# Designing a nanobody against an AraC family regulator from Haliscomenobacter

The target, an AraC family transcriptional regulator from Haliscomenobacter (possibly just one domain): MEHLFSLRQTQLEHKSGRPQTDPQLVFEHIKSYFAERLQEKITLDELCKHFNCDKFKLLRQFKQHTGLSPINYLISLRIEEAKKLMYSNLPLVQIALESGFYDQSHFSNYFLKFVGLTPQVYRKSCLK

The starting nanobody, a 112-residue VHH: EVQLVESGGGLVQAGGSLRLSCVASGISSRESAMAWYRQPPGNERDWVATIGSRSTAYADSVKGRFTVSRDNAKNTLYLQMNSLEPEDTATYYCWDSKRKIWGQGTLVTVSS

Predicted starting complex, target first:
């Protein structure tokens, strides 16, 4: 796994026909992976198997790159999806499940942490 | 590309039971949150139940009587409806929240 990030410094080899691995591209692939799977349960182990990477290096390097752990980054994407859904008249419990949260309590706890308001207050105050 | 086809609707006496199915066809690669809605005659479409990756939720009017479930191997969403009442008469639709698509609906009529 260290191998992926080491290889990204061999830009010279692009012209020689060797494969290139851009560190920015790897993180963008992880972000896209999350964006396509918002509603799915994703574990760190599954992520590391898919990207063939060391768990502890991924945690450190992803946080250095994005400011968030991989799982917290996924949660941030779910929060943004939930904000979009709040323009509808859907019940909050359905928004929670459609955004990929376990249930309404799980959703409300993370929404408060990430947004600073409960979902109820956010919908009432910020979307009018 | 993905289509949802509901079935299992029909005429049933009050107190009876029906099981609705919603089969997803086309390219279906991942489990998504899915829901059942219903539209009573002359009214707007109302939420009934949702199944997410790890939990389910129900509208108060159907709790204890309806159960949503799915079979991922068959790409099929189910709604088991028990103790049916005339107020349950509606066209029932399935909703795929990831793909933002509706099925065409299946009519349930509950007679007294």
């Amino acid at each position: 796994m260290e191998h992926l990030f080491s290889l990204r410094q061999t830009q010279l080899e692009h012209k020689s026909g060797r494969p290139q691995t851009d560190p920015q591209l790897v993180f963008e692939h992880i972000k896209s992976y999350f964006a396509e799977r918002l509603q799915e349960k994703i574990t760190l182990d599954e992520l590391c198997k898919h990207f063939n990477c060391d768990k502890f290096k991924l945690l450190r390097q992803f946080k250095q790159h994005t400011g968030l752990s991989p799982i917290n980054y996924l949660i941030s994407l779910r929060i943004e999806e939930a904000k979009k859904l709040m323009y509808s008249n859907l019940p909050l419990v359905q928004i929670a499940l459609e955004s990929g949260f376990y249930d309404q309590s799980h959703f409300s706890n993370y929404f408060l942490k990430f947004v600073g308001l409960t979902p109820q207050v956010y919908r009432k105050s910020c979307l009018k | 590309e993905v289509q949802l086809v509901e079935s299992g609707g029909g005429l049933v006496q009050a107190g009876g039971s029906l099981r609705l199915s919603c089969v997803a066809s086309g390219i279906s690669s991942r489990e998504s949150a899915m829901a059942w809605y219903r539209q009573p005659p002359g009214n707007e479409r109302d939420w009934v139940a949702t199944i997410g990756s790890r939990s389910t939720a129900y509208a108060d009017s159907v709790k204890g009587r309806f159960t949503v479930s799915r079979d991922n191997a068959k790409n099929t969403l189910y709604l088991q409806m028990n103790s049916l009442e005339p107020e349950d008469t509606a066209t029932y639709y399935c909703w795929d929240s990831k793909r933002k698509i509706w099925g065409q609906g299946t009519l349930v009529t509950v007679s007294s």

Residues are numbered sequentially along each chain, not by an antibody scheme. The site combines a helical stretch of the target (Val93, Gln94, Leu97, Glu98) with loop residues Gln39, Glu40, Lys41, Pro91 and Tyr102. At the start, the nanobody's framework residues Tyr37 and Trp47 hydrogen-bond to target Gln94, its CDR2 lies along target Leu97 and Tyr102, and its CDR1 and CDR3 meet target Gln39, Glu40 and Glu98.

All structures and binding outcomes here come from computation, and none has been measured. Every change is in the nanobody, and each mutant is built on and compared with the working design, the best one so far.

1. Glu31→Lys + Gly52→Asn. In CDR1, Glu31 only grazes target Glu40, and in CDR2, Gly52 hardly reaches target Leu97. The mutant outperforms the start in silico and becomes the working design. Lys31 forms a salt bridge with Glu40, while Asn52 rests against Leu97 and hydrogen-bonds to the target backbone at Leu97 and Phe101. Nanobody Arg30 also stops leaning on Glu40 and leaves the like-charged target Arg37. Both changes make chemical sense, but this mutant alone cannot divide the credit.

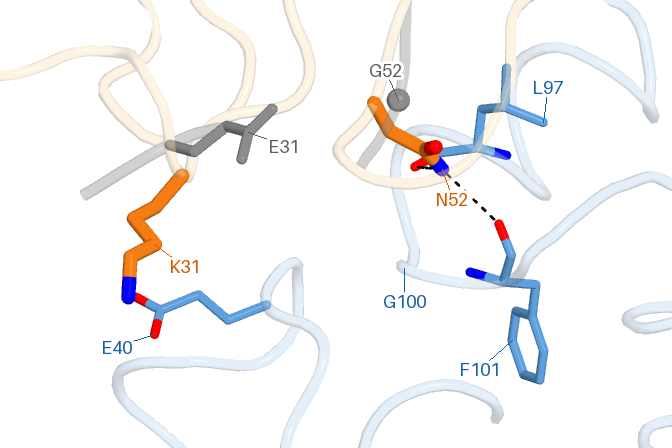
Gly52→Asn and Glu31→Lys, with old side chains gray, new ones orange, and target Glu40, Leu97, Gly100 and Phe101 blue. Dashes in these pictures mark polar contacts in a single prediction; only those that persist from model to model count as bonds in the text.

2. Ser53→Pro. This CDR2 serine makes only glancing contact with target Gln39. Predicted binding stays about level, and the serine is kept. The proline ring settles against Gln39, while nanobody Lys98 loses its salt bridge to target Glu40. Either these effects cancel or neither matters much.

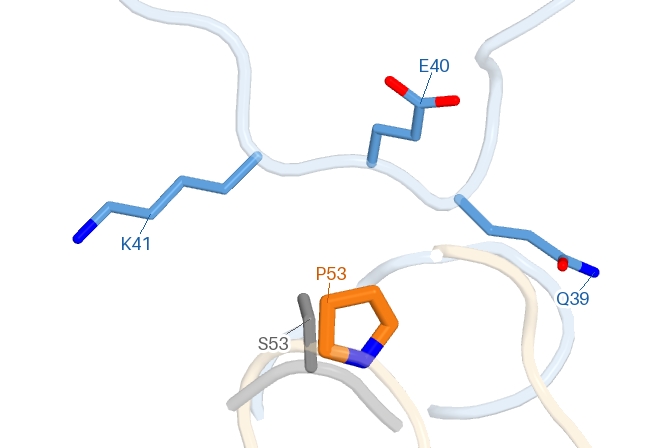
Ser53→Pro with target Gln39, Glu40 and Lys41.

3. Thr50→Leu. Thr50, in CDR2, hydrogen-bonds to target Gln94 and lies against both it and Leu97. The change is predicted to diminish binding and is dropped. Leucine keeps the packing and extends it to target Glu98, but has no hydroxyl to offer. Between a glutamine and a glutamate, a small polar side chain probably serves better than extra hydrocarbon.

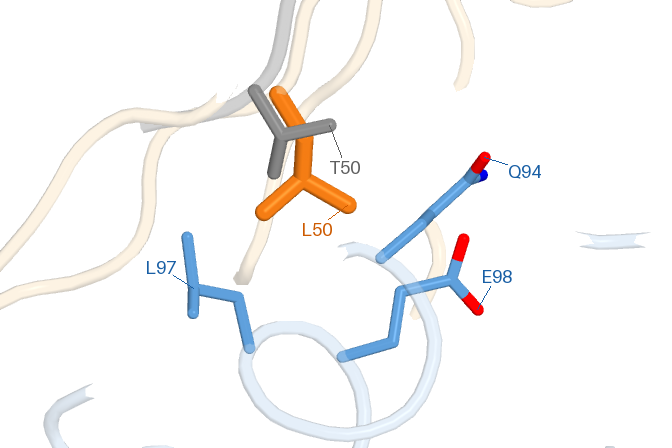
Thr50→Leu with target Gln94, Leu97 and Glu98.

4. Ala35→Arg + Ser53→Asn. Ala35, in CDR1, just brushes target Gln94, and Ser53 does the same to target Gln39. In silico the pair underperforms badly, and neither change is kept. The nanobody can no longer be placed reliably, so there are no new contacts to read. Arginine may be too large for the alanine's space, though the two changes cannot be separated here.

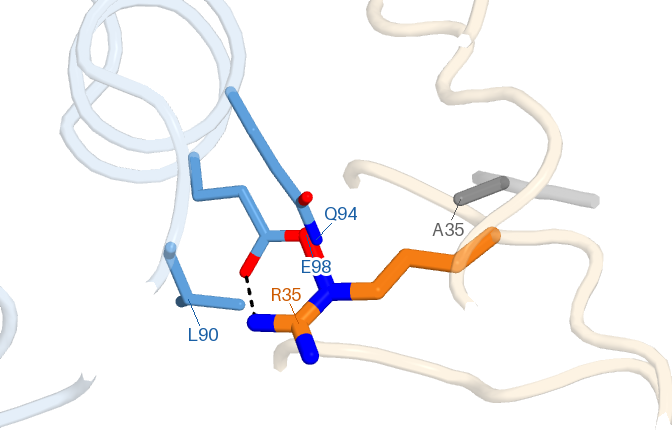
Ala35→Arg with target Leu90, Gln94 and Glu98.

5. Ala33→Asp. This CDR1 alanine hydrogen-bonds through its backbone to target Gln39. Aspartate is predicted to diminish binding sharply, so alanine stays. The modelled complex is too uncertain to interpret. Since Ala33 lies against target Glu98 in the starting structure, a likely cause is a larger, negative side chain pressed toward another carboxylate.

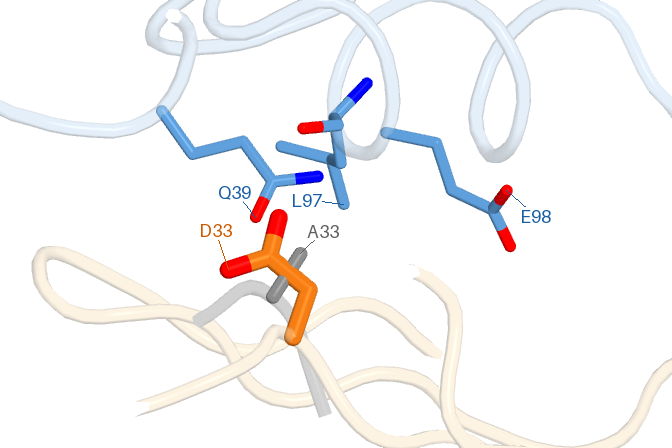
Ala33→Asp with target Gln39, Leu97 and Glu98.

6. Lys31→Arg + Ser97→Ala. Lys31 is salt-bridged to target Glu40, while Ser97, in CDR3, hydrogen-bonds to target Gln39 and touches Glu98. The mutant roughly matches the working design in silico and is set aside. Arg31 still touches Glu40 but without the bridge, and Ala97 still touches Glu98 but loses the hydrogen bond. Unless one change masks the other, neither polar contact seems to contribute much.

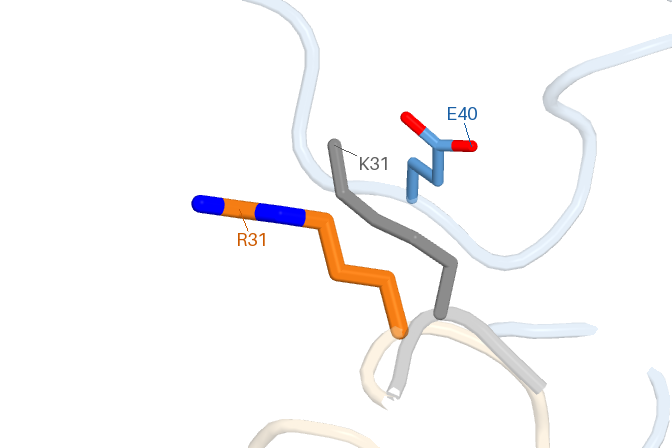
Lys31→Arg with target Glu40.

7. Arg54→Phe. Arg54, in CDR2, lies against target Tyr102, with its charge close to target Arg78. This change is predicted to boost binding and enters the working design. The phenyl ring nestles among target Lys41, Gly100 and Tyr102. Elsewhere, nanobody Ser53 and Lys98 gain hydrogen bonds to the target backbone at Gln39 and Glu36, respectively. A neutral aromatic probably suits this patch because it removes the repulsion while covering the tyrosine and the lysine's hydrocarbon stem.

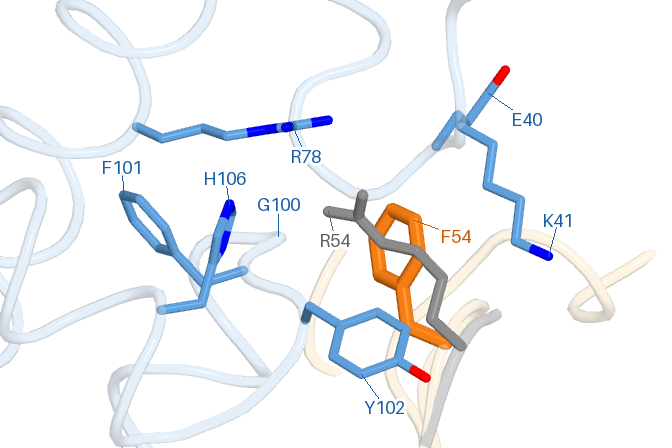
Arg54→Phe with target Glu40, Lys41, Arg78, Gly100, Phe101, Tyr102 and His106.

8. Ser55→Pro. Ser55, also in CDR2, hydrogen-bonds to the backbone of target Tyr102. The mutant underperforms by a wide margin in silico and is discarded. No dependable binding geometry emerges. Proline has neither a hydroxyl nor a backbone NH, and it restricts the loop's shape, so it plausibly breaks this link to the target's main chain.

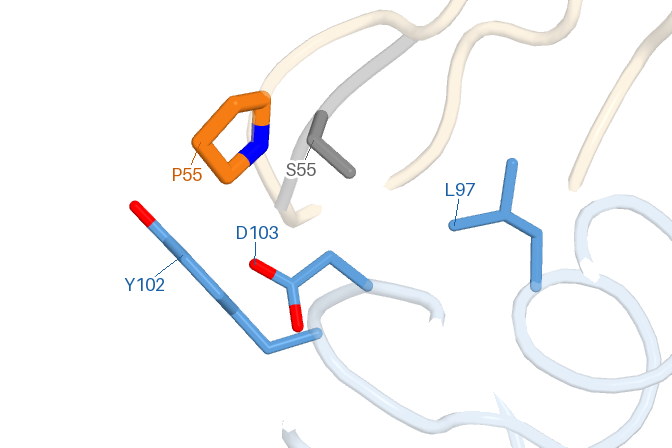
Ser55→Pro with target Leu97, Tyr102 and Asp103.

9. Ser53→Asn. The serine now hydrogen-bonds to the backbone of target Gln39. Predicted binding is essentially unchanged, and the working design stands. Asparagine makes the same bond, so the two look interchangeable. That points to Ala35→Arg as the likelier problem in mutant 4, although the background has since changed.

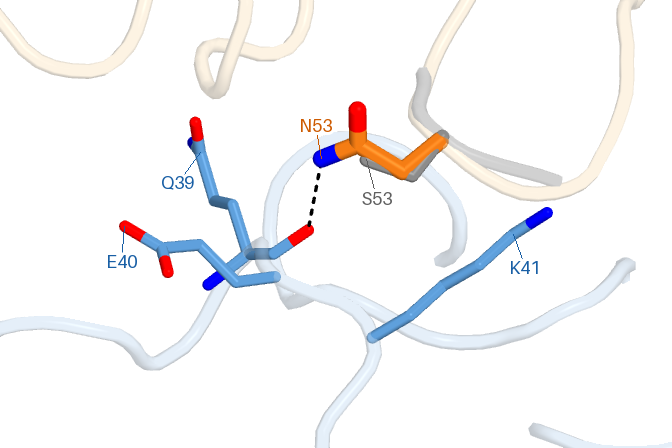
Ser53→Asn with target Gln39, Glu40 and Lys41.

10. Ser97→Arg. Nanobody Ser97 donates or accepts a hydrogen bond at target Gln39 and sits against Glu98. The mutant outperforms the working design in silico and replaces it. Arg97 trades the hydrogen bond for a salt bridge to Glu98, and nanobody Thr50 now touches and hydrogen-bonds to that same glutamate. The nanobody gives up the Lys31 bridge to target Glu40, the Tyr37 contact with target Leu90 and the Trp47 hydrogen bond to target Gln94. Satisfying the Glu98 carboxylate apparently outweighs those losses.

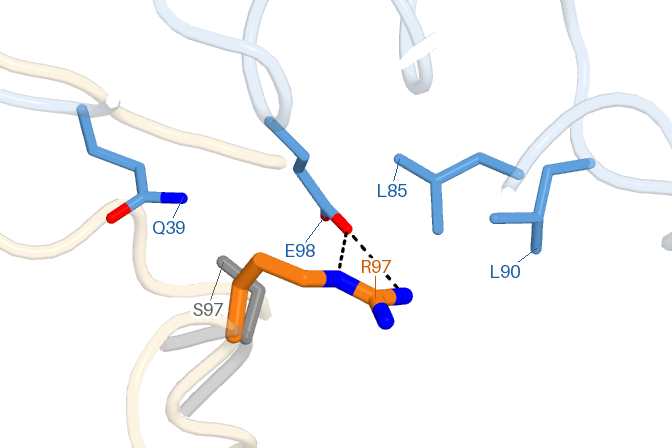
Ser97→Arg with target Gln39, Leu85, Leu90 and Glu98.

11. Ser53→Pro. In the present working design, Ser53 only skims target Gln39 and Lys41. The mutant comes out about even in silico and is not adopted. As in mutant 2, proline leans on Gln39 and nanobody Lys98 loses its bridge to target Glu40. Position 53 seems to tolerate quite different side chains without profiting from them.

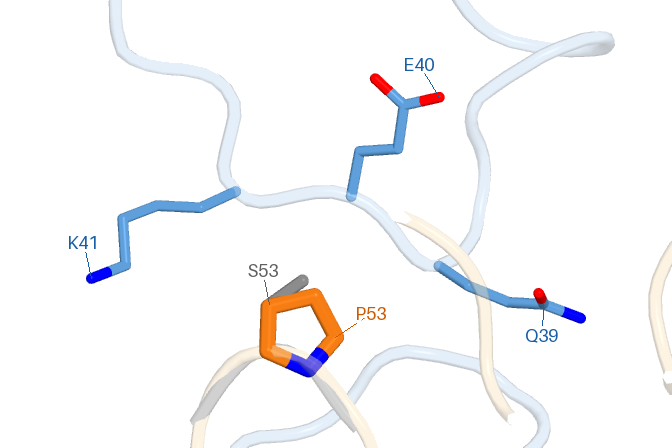
Ser53→Pro with target Gln39, Glu40 and Lys41.

12. Ser32→Arg. This CDR1 serine is at the edge of contact with target Gln39. The change has little predicted effect on binding and is left out. Arginine engages Gln39 no more than serine does, which suggests that its charge finds no partner. Elsewhere, nanobody Arg97 picks up target Leu85, and the bridge from nanobody Lys98 to target Glu40 lapses.

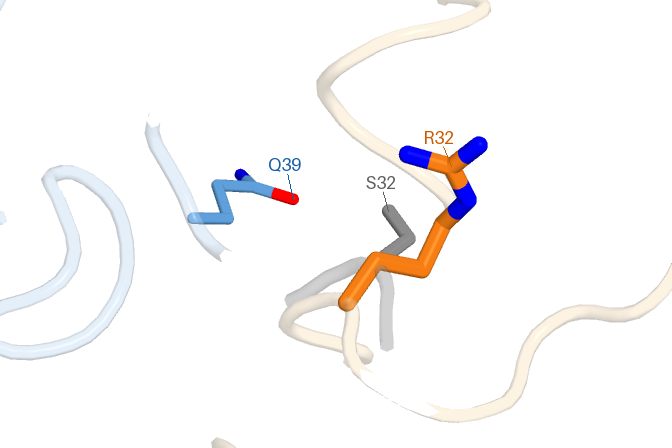
Ser32→Arg with target Gln39.

13. Asn52→Gly. Asn52 lies against target Leu97 and hydrogen-bonds to the target backbone at Leu97 and Phe101. Restoring the original glycine is predicted to diminish binding greatly, so asparagine remains. Glycine loses those bonds and scarcely reaches Leu97, and a bond regained between nanobody Ser53 and the target Gln39 backbone does not compensate. This isolates one change from mutant 1 and suggests that the asparagine amide anchors CDR2.

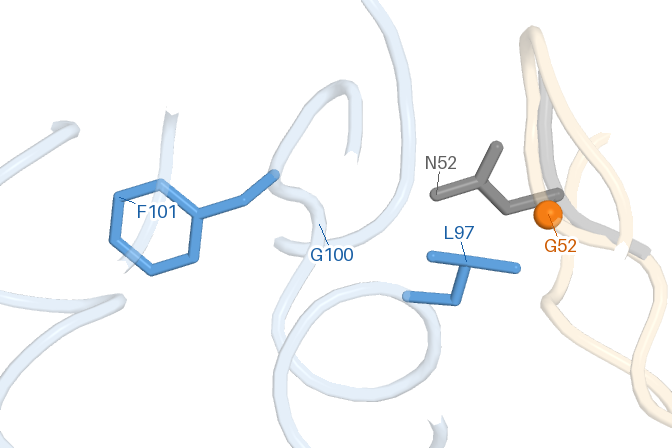
Asn52→Gly with target Leu97, Gly100 and Phe101.

14. Ala33→Gln + Ser55→Tyr. Ala33 sits against target Glu98, and Ser55 holds the backbone of target Tyr102. The combination underperforms heavily in silico and is dropped. Its position on the target is too uncertain to assign contacts. Both changes enlarge a small residue at close quarters, and both positions have resisted another substitution, so either or both could be responsible.

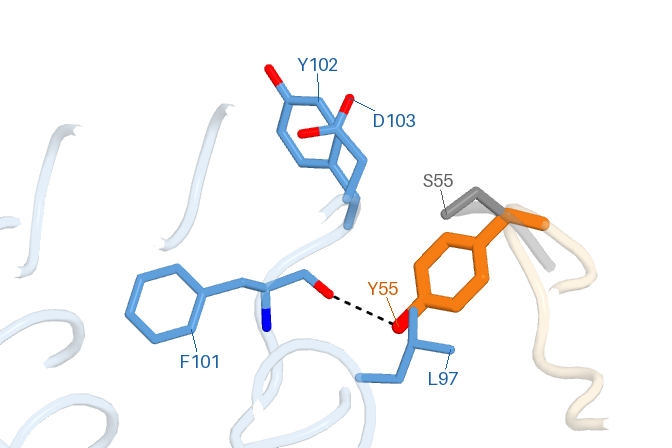
Ser55→Tyr with target Leu97, Phe101, Tyr102 and Asp103.

15. Ala35→Met. Ala35 now makes marginal contact with target Glu98. A large loss of binding is predicted, and alanine is retained. Methionine reaches Glu98, but nanobody Ala33 loses its contact with that residue and Thr50 its hydrogen bond to it, while nanobody Trp47 comes off target Val93. Nanobody Arg97 adds a bridge to target Glu81, evidently not enough. Extra bulk probably wedges the surfaces apart, which would fit the arginine in mutant 4 as well.

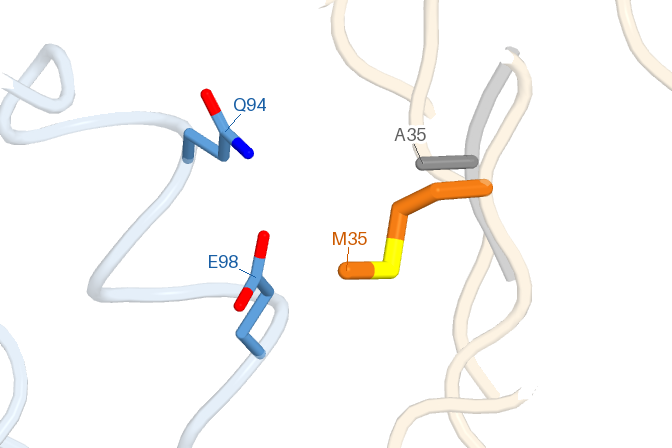
Ala35→Met with target Gln94 and Glu98.

16. Asn52→Gln. The asparagine bonds to the target backbone at Leu97 and Phe101, and glutamine carries the same amide one methylene farther out. In silico, the mutant underperforms severely and is not kept. Gln52 still touches Leu97, but bonds to the backbone of target Gln39 instead, and nanobody Phe54 loses its hold on target Lys41 and Tyr102. Taken with the glycine result, this suggests the site needs an amide at just asparagine's reach.

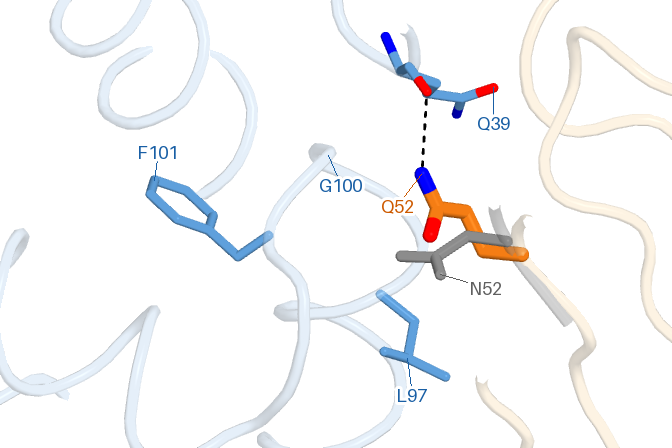
Asn52→Gln with target Gln39, Leu97, Gly100 and Phe101.

17. Lys31→Leu. Lys31 still rests against target Glu40, though no longer as a salt bridge. The mutant performs much like the working design in silico, and lysine stays. Leucine makes no lasting contact with the target, and nanobody Lys98 again lets go of Glu40. Position 31 therefore seems to add little here, making Asn52 the likelier source of the gain in mutant 1.

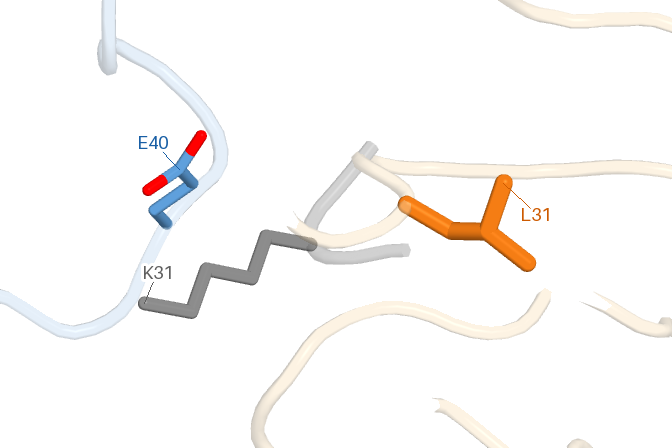
Lys31→Leu with target Glu40.

18. Ser32→Tyr. Ser32 has only its faint contact with target Gln39. Tyrosine is predicted to diminish binding and is left behind. It lies against target Glu40 and hydrogen-bonds to it, while the nanobody's Lys98 bridge to Glu40 disappears. That bridge also vanishes in neutral mutants, including the one with a large arginine at this position, so the contacts do not explain the decline.

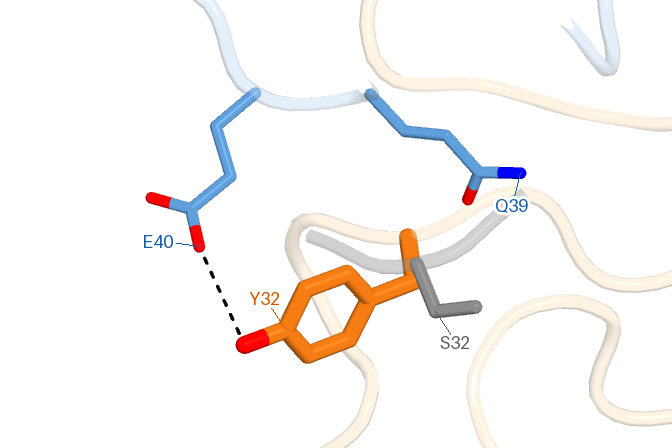
Ser32→Tyr with target Gln39 and Glu40.

19. Phe54→Arg. Phe54 fits against target Lys41, Phe101 and Tyr102. With the original arginine back, the mutant underperforms in silico, so phenylalanine is kept. Arg54 still touches Lys41 and Tyr102, but loses Phe101 and brings its positive charge near target Lys41 and Arg78. As in mutant 7, the likely lesson is that this basic, aromatic patch prefers an uncharged ring.

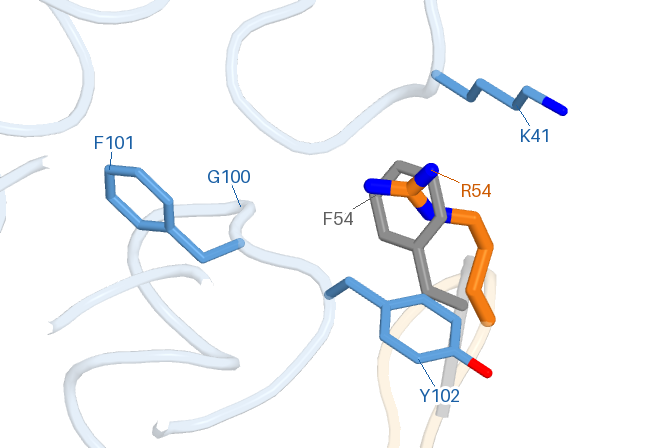
Phe54→Arg with target Lys41, Gly100, Phe101 and Tyr102.

The best design overall is mutant 10, which carries Glu31→Lys + Gly52→Asn + Arg54→Phe + Ser97→Arg. It far outperforms the starting nanobody in silico, and its interface is predicted with confidence.

Its sequence is: EVQLVESGGGLVQAGGSLRLSCVASGISSRKSAMAWYRQPPGNERDWVATINSFSTAYADSVKGRFTVSRDNAKNTLYLQMNSLEPEDTATYYCWDRKRKIWGQGTLVTVSS

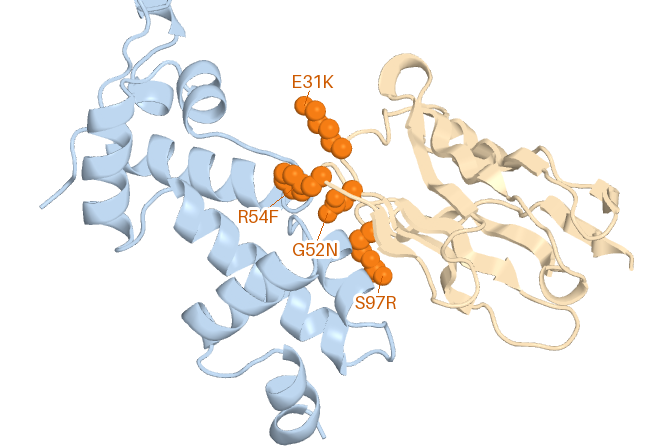
The whole final complex, with the target pale blue, the nanobody pale orange and the side chains that differ from the start as orange spheres.

For this target, the predictions favor a nanobody that grips the backbone from Leu97 to Tyr102 and satisfies Glu98. In CDR2, that means asparagine at 52 and serine at 55 for the backbone hydrogen bonds, with a neutral aromatic at 54 against target Lys41, Phe101 and Tyr102. Around target Glu98, they favor a long, positive side chain at nanobody position 97, a small hydroxyl-bearing one at 50, and alanine at 33 and 35. Nanobody Tyr37, Trp47 and Ala57 cover the target's Pro91, Val93 and Gln94 patch, and nanobody Lys98 reaches target Glu36 and Glu40, but these positions are never varied, so their worth is untested.

Nanobody positions 31 and 53 look permissive, and 32 accepts arginine but not tyrosine. The predictions argue against bulk at 35, an acid at 33, leucine at 50, glycine or glutamine at 52, positive charge at 54 and proline at 55. An added contact is not in itself a predicted gain, especially when it costs the bonds to the target's backbone or to its Glu98.